Researcher: The target is the bacterial 3-oxoacyl-[acyl-carrier-protein] reductase FabG.

Target sequence: MSDEQFQAMLDIHTVVPFRIIRAAAPYMRDAAKQELAEDKEVFRKIVNVSSTSGMMGNAGQANYSAAKLGVVGLTKTLAKEWGQFKINVNAVAFGFVETRLTAAKEQGEKLEIEGKEIELGIPEQMRQMARMLIPLGRPATPEEAAGVIFFLCSPWSNYVHGQVINCTGGMFGGMYF

Starting minibinder: MSKIEEKAEEIWEKAKKIAKKKGFSEEELKEIKPSFILAVIQFLVQEAANVDEMSEEEKEKFRKLLIKEVKELFENQ

Structure prediction before any mutation:
Amino acid sequence: MSDEQFQAMLDIHTVVPFRIIRAAAPYMRDAAKQELAEDKEVFRKIVNVSSTSGMMGNAGQANYSAAKLGVVGLTKTLAKEWGQFKINVNAVAFGFVETRLTAAKEQGEKLEIEGKEIELGIPEQMRQMARMLIPLGRPATPEEAAGVIFFLCSPWSNYVHGQVINCTGGMFGGMYF
Amino acid sequence: MSKIEEKAEEIWEKAKKIAKKKGFSEEELKEIKPSFILAVIQFLVQEAANVDEMSEEEKEKFRKLLIKEVKELFENQ
């Protein structure tokens, strides 16, 4: 694994979330400062995306796992700093999610980003493994993954703060951070 | 609108339909949407990068896309 390959995963999975949060900060913190001066409590939400590979490691994924655990550190640090502004900062650690969320499945569907096609989806072999490894007996559906993100963006999660939520169907049950 | 943005909007519309049945108002949903869309777009692009090895050029295009999405989602609130 080259230095460039290692750095690229840090960039996409750790630095990009940081840049997104920094770009959103004026819209979130400045409004919150005004609301606090008026004795109003208005919650805002940041949801980062992590992975079971970052939380537990996975052979052959040294760069990806490092990057995905790095976003956990960012999540917990920002939760400590931005709790005063009522900005919840949490992460979801996904295991296996069906290709329907990504618009790719057995047909090998792809997304176009700036003229480049990018293949999405979970190979059938990994889907077979998911049935064997996951206590719920299957990968998550797109709706199930979106539901966790929606909950963390909703007022129902106002007291969930600085957490990494496992969305794994019970895979490696009892895993805590 | 890119295909990734279209997919994120599709996912949002399904989540919104469920949320309305659970009693969320249009005002509440308007407040939830930017953070939800941004997290979903992040997931979709990062899953694509995880499946395929990306070149430096592809990574730079990805970085620009995400920053553009933040501006659009929050400046048009």

Modeller: Every structure and change in binding here is a computed prediction, with nothing measured.

Researcher: In the first trial, do the binder edits Ser2→His and Gln42→Leu help or hurt?

Modeller: Neither, as predicted. Leu42, in the binder's second helix, rests against target Pro17 and Ile20 just as glutamine does, and position 2 loses only a faint contact. The starting design remains the template.

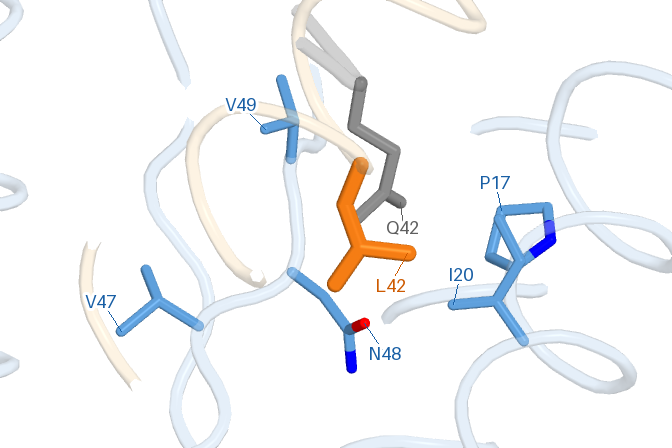
Gln42→Leu near target Pro17 and Ile20, with the old side chain in gray, the new one in orange and target residues in blue. Here and below, any dashes link polar atoms that lie close in one sampled model; some don't hold up in repeat predictions, and the text doesn't count them.

Researcher: Do Ala15→Ser and Ile32→Glu leave affinity intact?

Modeller: No, predicted affinity drops sharply, and the binder has no reliable placement. In the template, both residues lie against target Phe150, and Ile32 also meets target Cys153 and Ser154. A hydroxyl and a charge probably suit this largely nonpolar patch poorly, though their effects can't be separated.

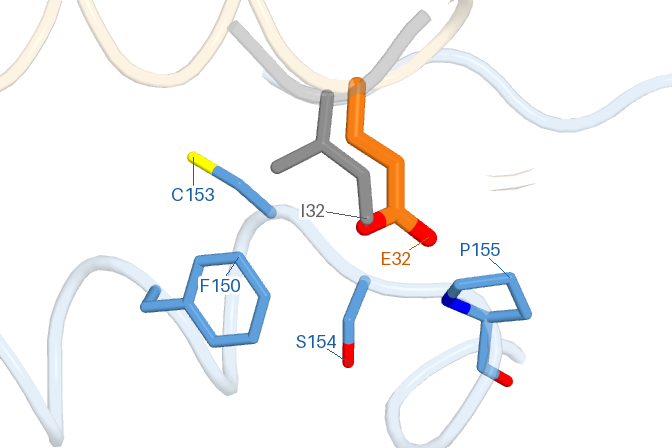
Ile32→Glu with target Phe150, Cys153 and Ser154.

Researcher: Would you expect weaker binding with Arg63→Phe and Lys64→Glu?

Modeller: No, better binding is expected, and this becomes the template. Arg63, in the third helix, forms a salt bridge with target Asp11 but sits near the positive target Arg19. Phe63 instead contacts target Val16, and binder Glu60 now pairs with Arg19. Relieving repulsion while covering nonpolar surface may explain the gain. Position 64 has no lasting contact either way, but its charge reversal could contribute.

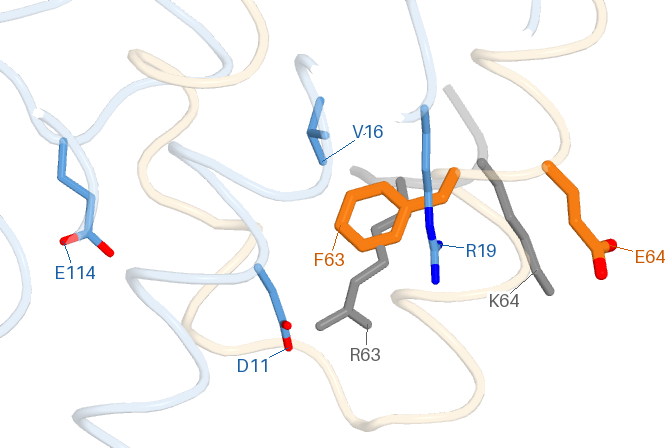
Arg63→Phe and Lys64→Glu with target Asp11, Val16 and Arg19.

Researcher: Are Gln46→Tyr and Val70→Asn harmful or helpful?

Modeller: Very harmful, the predictions suggest. Tyr46, in the second helix, trades glutamine's hydrogen bond to target Lys68 for one to target Tyr64. In the third helix, Val70 covers target Ile20, Ala23 and Ala24, whereas the polar Asn70 keeps only Ile20. Either loss could be responsible.

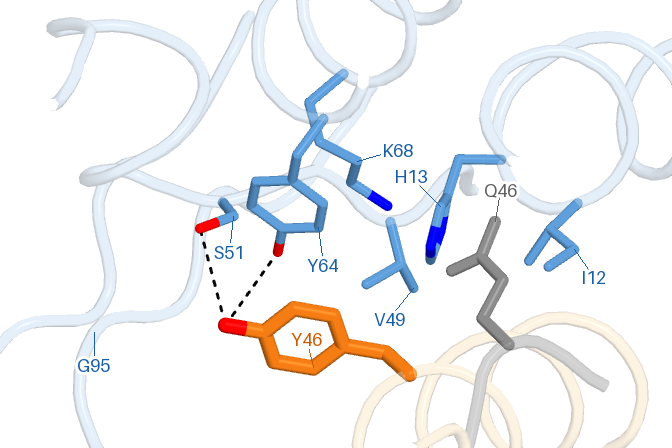
Gln46→Tyr with target His13, Tyr64 and Lys68.

Researcher: Do Glu5→Tyr and Ala48→Ile help or hurt?

Modeller: They help predicted binding, and both join the template. Neither position touches the target consistently, before or after. Elsewhere, binder Gln42 gains a hydrogen bond to the backbone of target Val47, but the contacts offer no direct explanation.

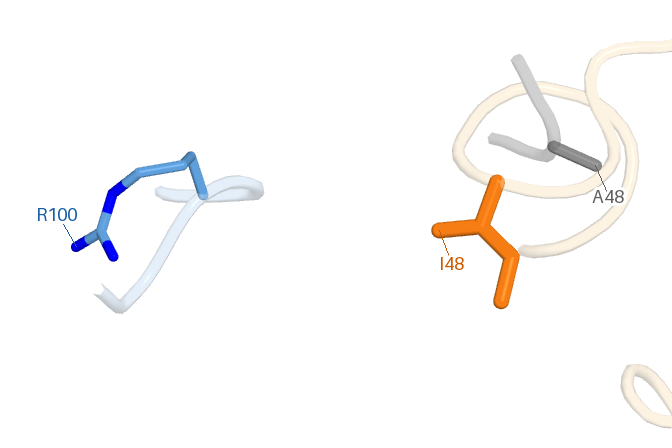
Ala48→Ile with target Arg100.

Researcher: Does affinity survive Phe24→Ile, Asp52→Gln and Phe63→Met?

Modeller: Yes, predicted affinity is about the same, so the template stands. Ile24, in a loop, keeps target Phe150 and Trp156, and Met63 keeps target Val16 and Arg19. Gln52 firms up a faint contact with target Ile12. Nonpolar side chains seem sufficient at 24 and 63, even without a ring.

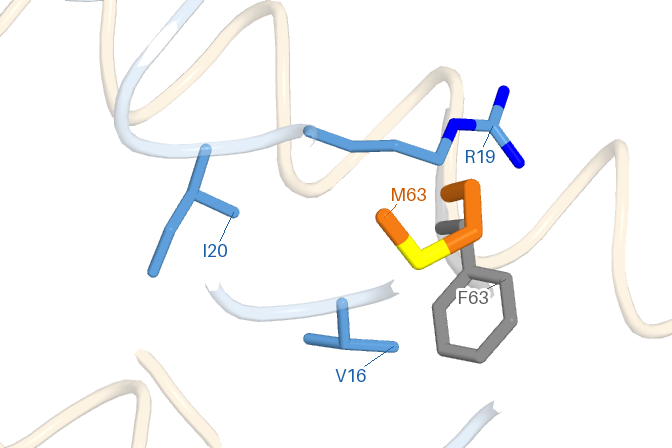
Phe63→Met with target Val16 and Arg19.

Researcher: Should Ser35→Lys with Ile67→Met bind less well than the template?

Modeller: Yes, weaker binding is anticipated. Ser35, in the second helix, hydrogen-bonds to the backbone of target Lys45. Lysine loses that bond and brings a positive charge beside target Arg44 and Lys45, which is plausibly unfavorable. Position 67 also moves from target Arg19 to Ile20, so the cause is uncertain.

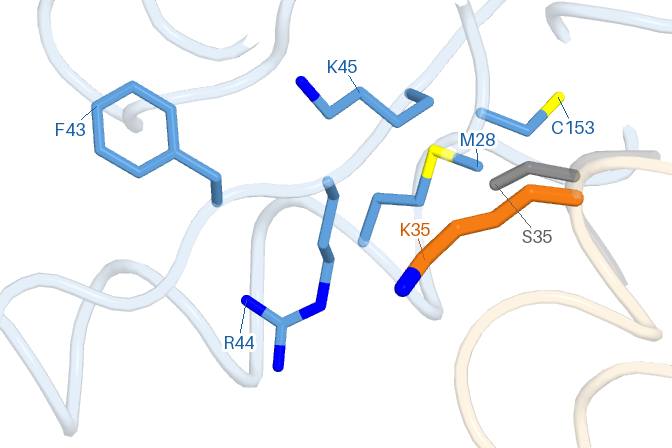
Ser35→Lys with target Arg44, Lys45 and Cys153.

Researcher: Is the combination of Ser35→Gln, Lys59→Arg and Phe62→Leu harmful or helpful?

Modeller: Helpful, by prediction, and all three enter the template. Gln35 keeps the backbone bond to target Lys45 and reaches target Arg44 without adding charge. In the third helix, Lys59 only grazes target Asp11, whereas Arg59 forms salt bridges with both Asp11 and target Glu4. Leu62 just brushes target Ile12. The binder also shifts, and its Gln46 gains a bond to the backbone of target Val49, so no single edit can take the credit.

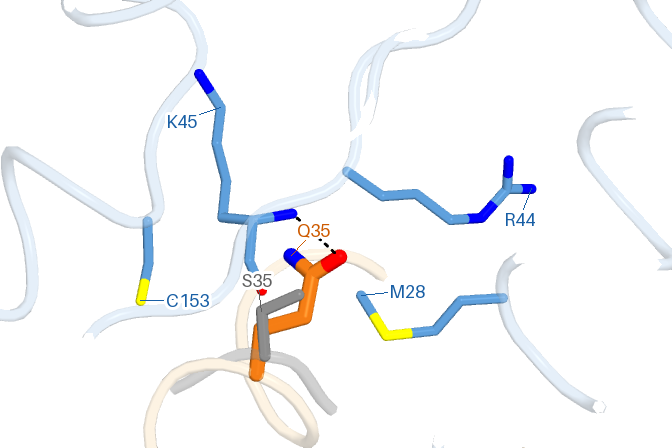
Ser35→Gln with target Arg44 and Lys45.

Researcher: Do Ala19→Leu, Ile32→Val and Phe63→Lys help or hurt?

Modeller: They hurt predicted binding. Leu19 still meets target Phe150, but the shorter Val32 loses target Cys153 and Ser154. Lys63 forms a salt bridge with target Asp11 while returning a positive charge beside target Arg19. That echoes the original arginine, and suggests the salt bridge may not repay the repulsion.

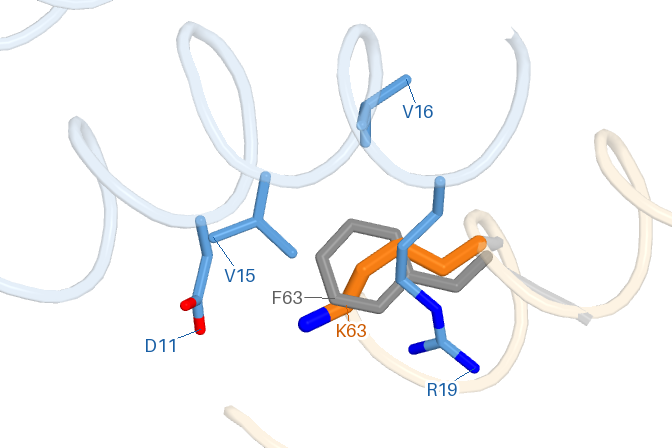
Phe63→Lys with target Asp11, Val16 and Arg19.

Researcher: Do Gln46→Asn and Glu58→Trp preserve affinity?

Modeller: Yes, modelled affinity holds, and the template is unchanged. Asn46 loses the backbone bond to target Val49 but keeps the bond to target Lys68 and adds one to target His13, so a shorter amide seems workable. Trp58 reaches target Ile113, Lys116 and Ile118, where glutamate has no stable contact, yet the pair brings no net gain.

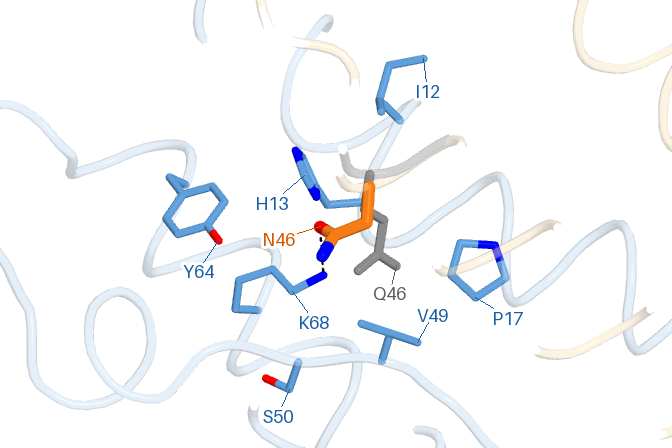
Gln46→Asn with target His13, Val49 and Lys68.

Researcher: Would you anticipate poorer binding from Glu47→Val, Asp52→Ser and Glu75→Tyr?

Modeller: Yes, poorer binding is predicted. Tyr75, near the binder's C-terminus, still lies against target Tyr27 but lacks glutamate's hydrogen bond to it. Position 47 has no steady contact either way, and position 52 loses only faint ones. Binder Arg59 also loses its salt bridge to target Glu4, so either missing polar link might matter.

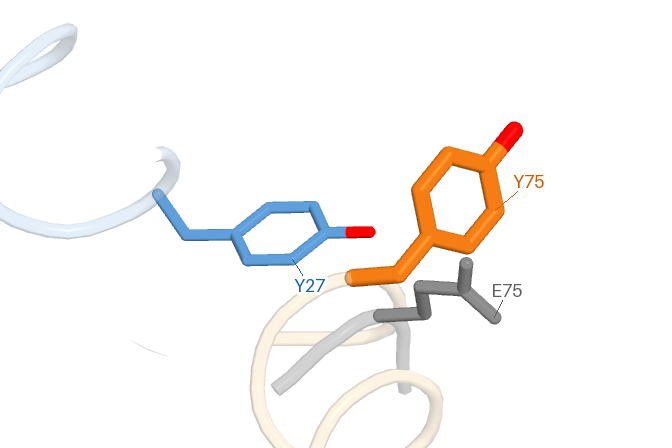
Glu75→Tyr with target Tyr27.

Researcher: Are Ile32→Val and Phe74→Leu harmful or helpful?

Modeller: Harmful, according to the predictions. This time Val32 keeps all of isoleucine's partners. Phe74, in the third helix, spans target Ala24, Tyr27 and Met28, and leucine no longer reaches Met28. Both edits shrink nonpolar side chains, which probably loosens the fit.

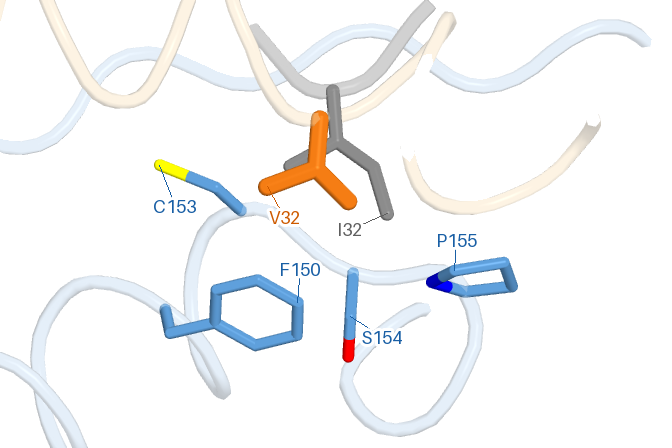
Ile32→Val with target Phe150, Cys153 and Ser154.

Researcher: Do Gln46→Leu and Glu56→Asp help or hurt?

Modeller: The prediction is that they hurt. Leu46 touches target His13 and Tyr64, but its side chain cannot make glutamine's hydrogen bonds to target Lys68 and the Val49 backbone. Asp56 escapes a like-charge approach to target Glu4, though binder Arg59 loses its bridge to that residue. Alongside the tyrosine and asparagine variants, this suggests the Lys68 bond is worth keeping.

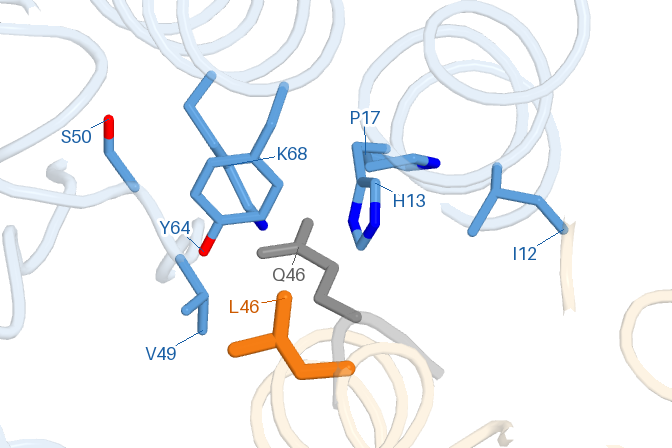
Gln46→Leu with target His13, Val49, Tyr64 and Lys68.

Researcher: Is affinity intact after Gln35→Arg and Glu47→Pro?

Modeller: No, computed affinity falls. Arg35 swaps the backbone bond to target Lys45 for one to target Cys153 and, like lysine, puts positive charge in a basic patch. Pro47 makes no steady contact, but proline could disturb the end of the second helix, and neighboring binder Gln46 loses its hold on target Val49.

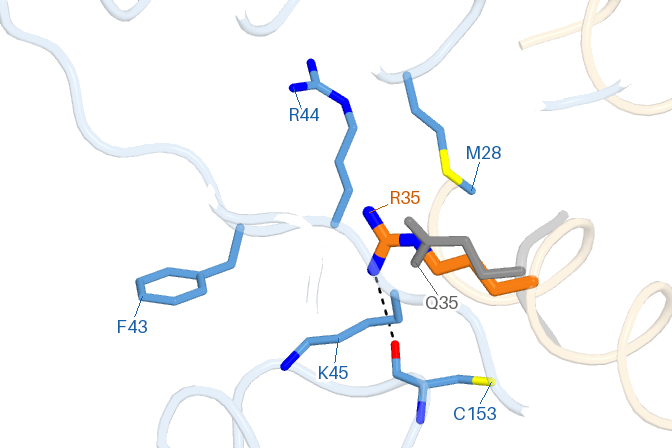
Gln35→Arg with target Arg44, Lys45 and Cys153.

Researcher: Would Gln35→Phe with Met54→Gly be expected to bind less well?

Modeller: Yes, weaker binding is expected. Phe35 adds contacts with target Met28 and Cys153 but gives up the backbone bond to target Lys45. Gly54 loses methionine's light contacts with target Glu4 and Ile12 and may make its loop more flexible. The binder shifts as well, which obscures the cause.

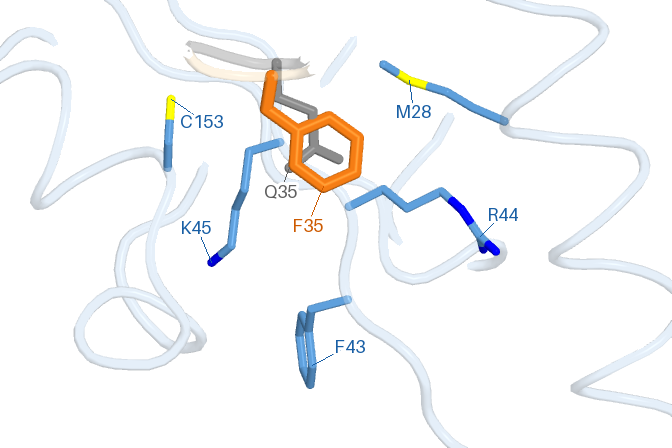
Gln35→Phe with target Met28, Arg44, Lys45 and Cys153.

Researcher: Are Gln35→Tyr, Phe43→Gly and Asn50→Pro harmful or helpful?

Modeller: Neither, as modelled, so the template stays. Tyr35 meets the same residues as phenylalanine and also lacks the Lys45 bond, so an aromatic ring here can be tolerated. Gly43 gives up nearly all of Phe43's contact with target Val49, Phe94 and Leu101, and position 50 stays clear of the target. The contacts don't explain why these losses cost so little, though the edits may offset one another.

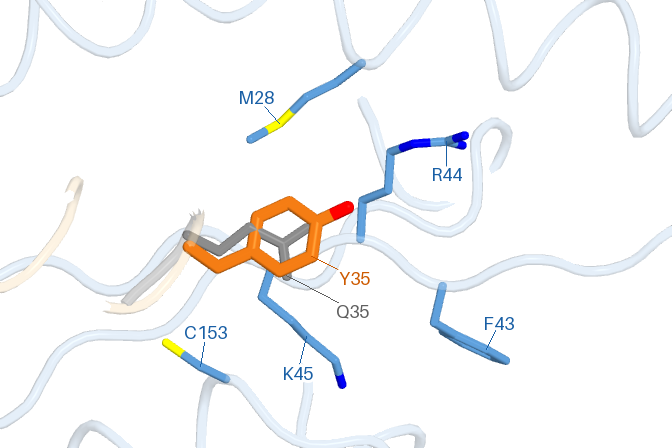
Gln35→Tyr with target Met28, Arg44, Lys45 and Cys153.

Researcher: Do Leu44→Trp and Glu58→Asp help or hurt?

Modeller: Neither is the prediction, and they aren't kept. Trp44, in the second helix, reaches target Thr99 where leucine has no lasting contact, and position 58 stays unengaged. Binder Gln46 loses its grip on target Val49, perhaps cancelling any benefit.

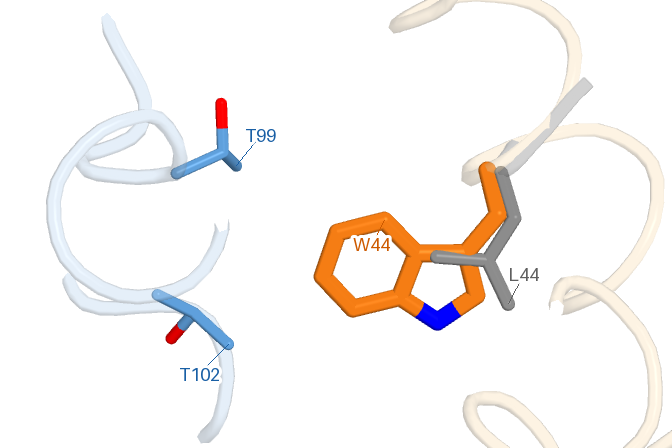
Leu44→Trp with target Thr99 and Thr102.

Researcher: Which design comes out best overall?

Modeller: The template carrying Glu5→Tyr, Ser35→Gln, Ala48→Ile, Lys59→Arg, Phe62→Leu, Arg63→Phe and Lys64→Glu. It is predicted to bind far better than the start, with a confidently modelled interface.

Its sequence is: MSKIYEKAEEIWEKAKKIAKKKGFSEEELKEIKPQFILAVIQFLVQEIANVDEMSEEEREKLFELLIKEVKELFENQ

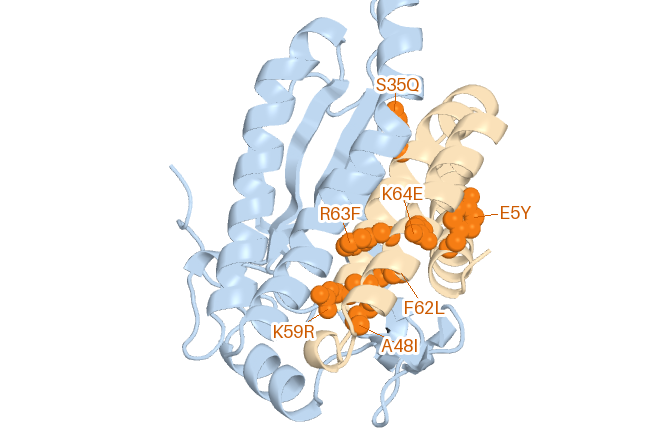
The whole final complex, with the target in pale blue, the binder in pale orange and side chains that differ from the start as orange spheres.

Researcher: What does this target want from a binder?

Modeller: Edits always come in groups here, so each preference is an inference. The predictions favor nonpolar cover in two regions. Around target Phe150, binder Trp12, Phe24, Ile32 and Phe36 supply it, with isoleucine tolerated at 24. Along the target helix from Val16 to Met28, it comes from phenylalanine or methionine at binder position 63, valine at 70 and phenylalanine at 74.

They also favor well-placed polar partners: an amide at binder 46 for target Lys68, and an uncharged residue at 35, such as glutamine bonding to the backbone of target Lys45. Binder Arg59 complements target Glu4 and Asp11, binder Glu60 pairs with target Arg19, and binder Glu75 bonds to target Tyr27.

The changes they disfavor are positive charge at binder 35 or 63, polar side chains at 32 or 70, smaller ones at 32 or 74, and replacements at 46 that abandon target Lys68.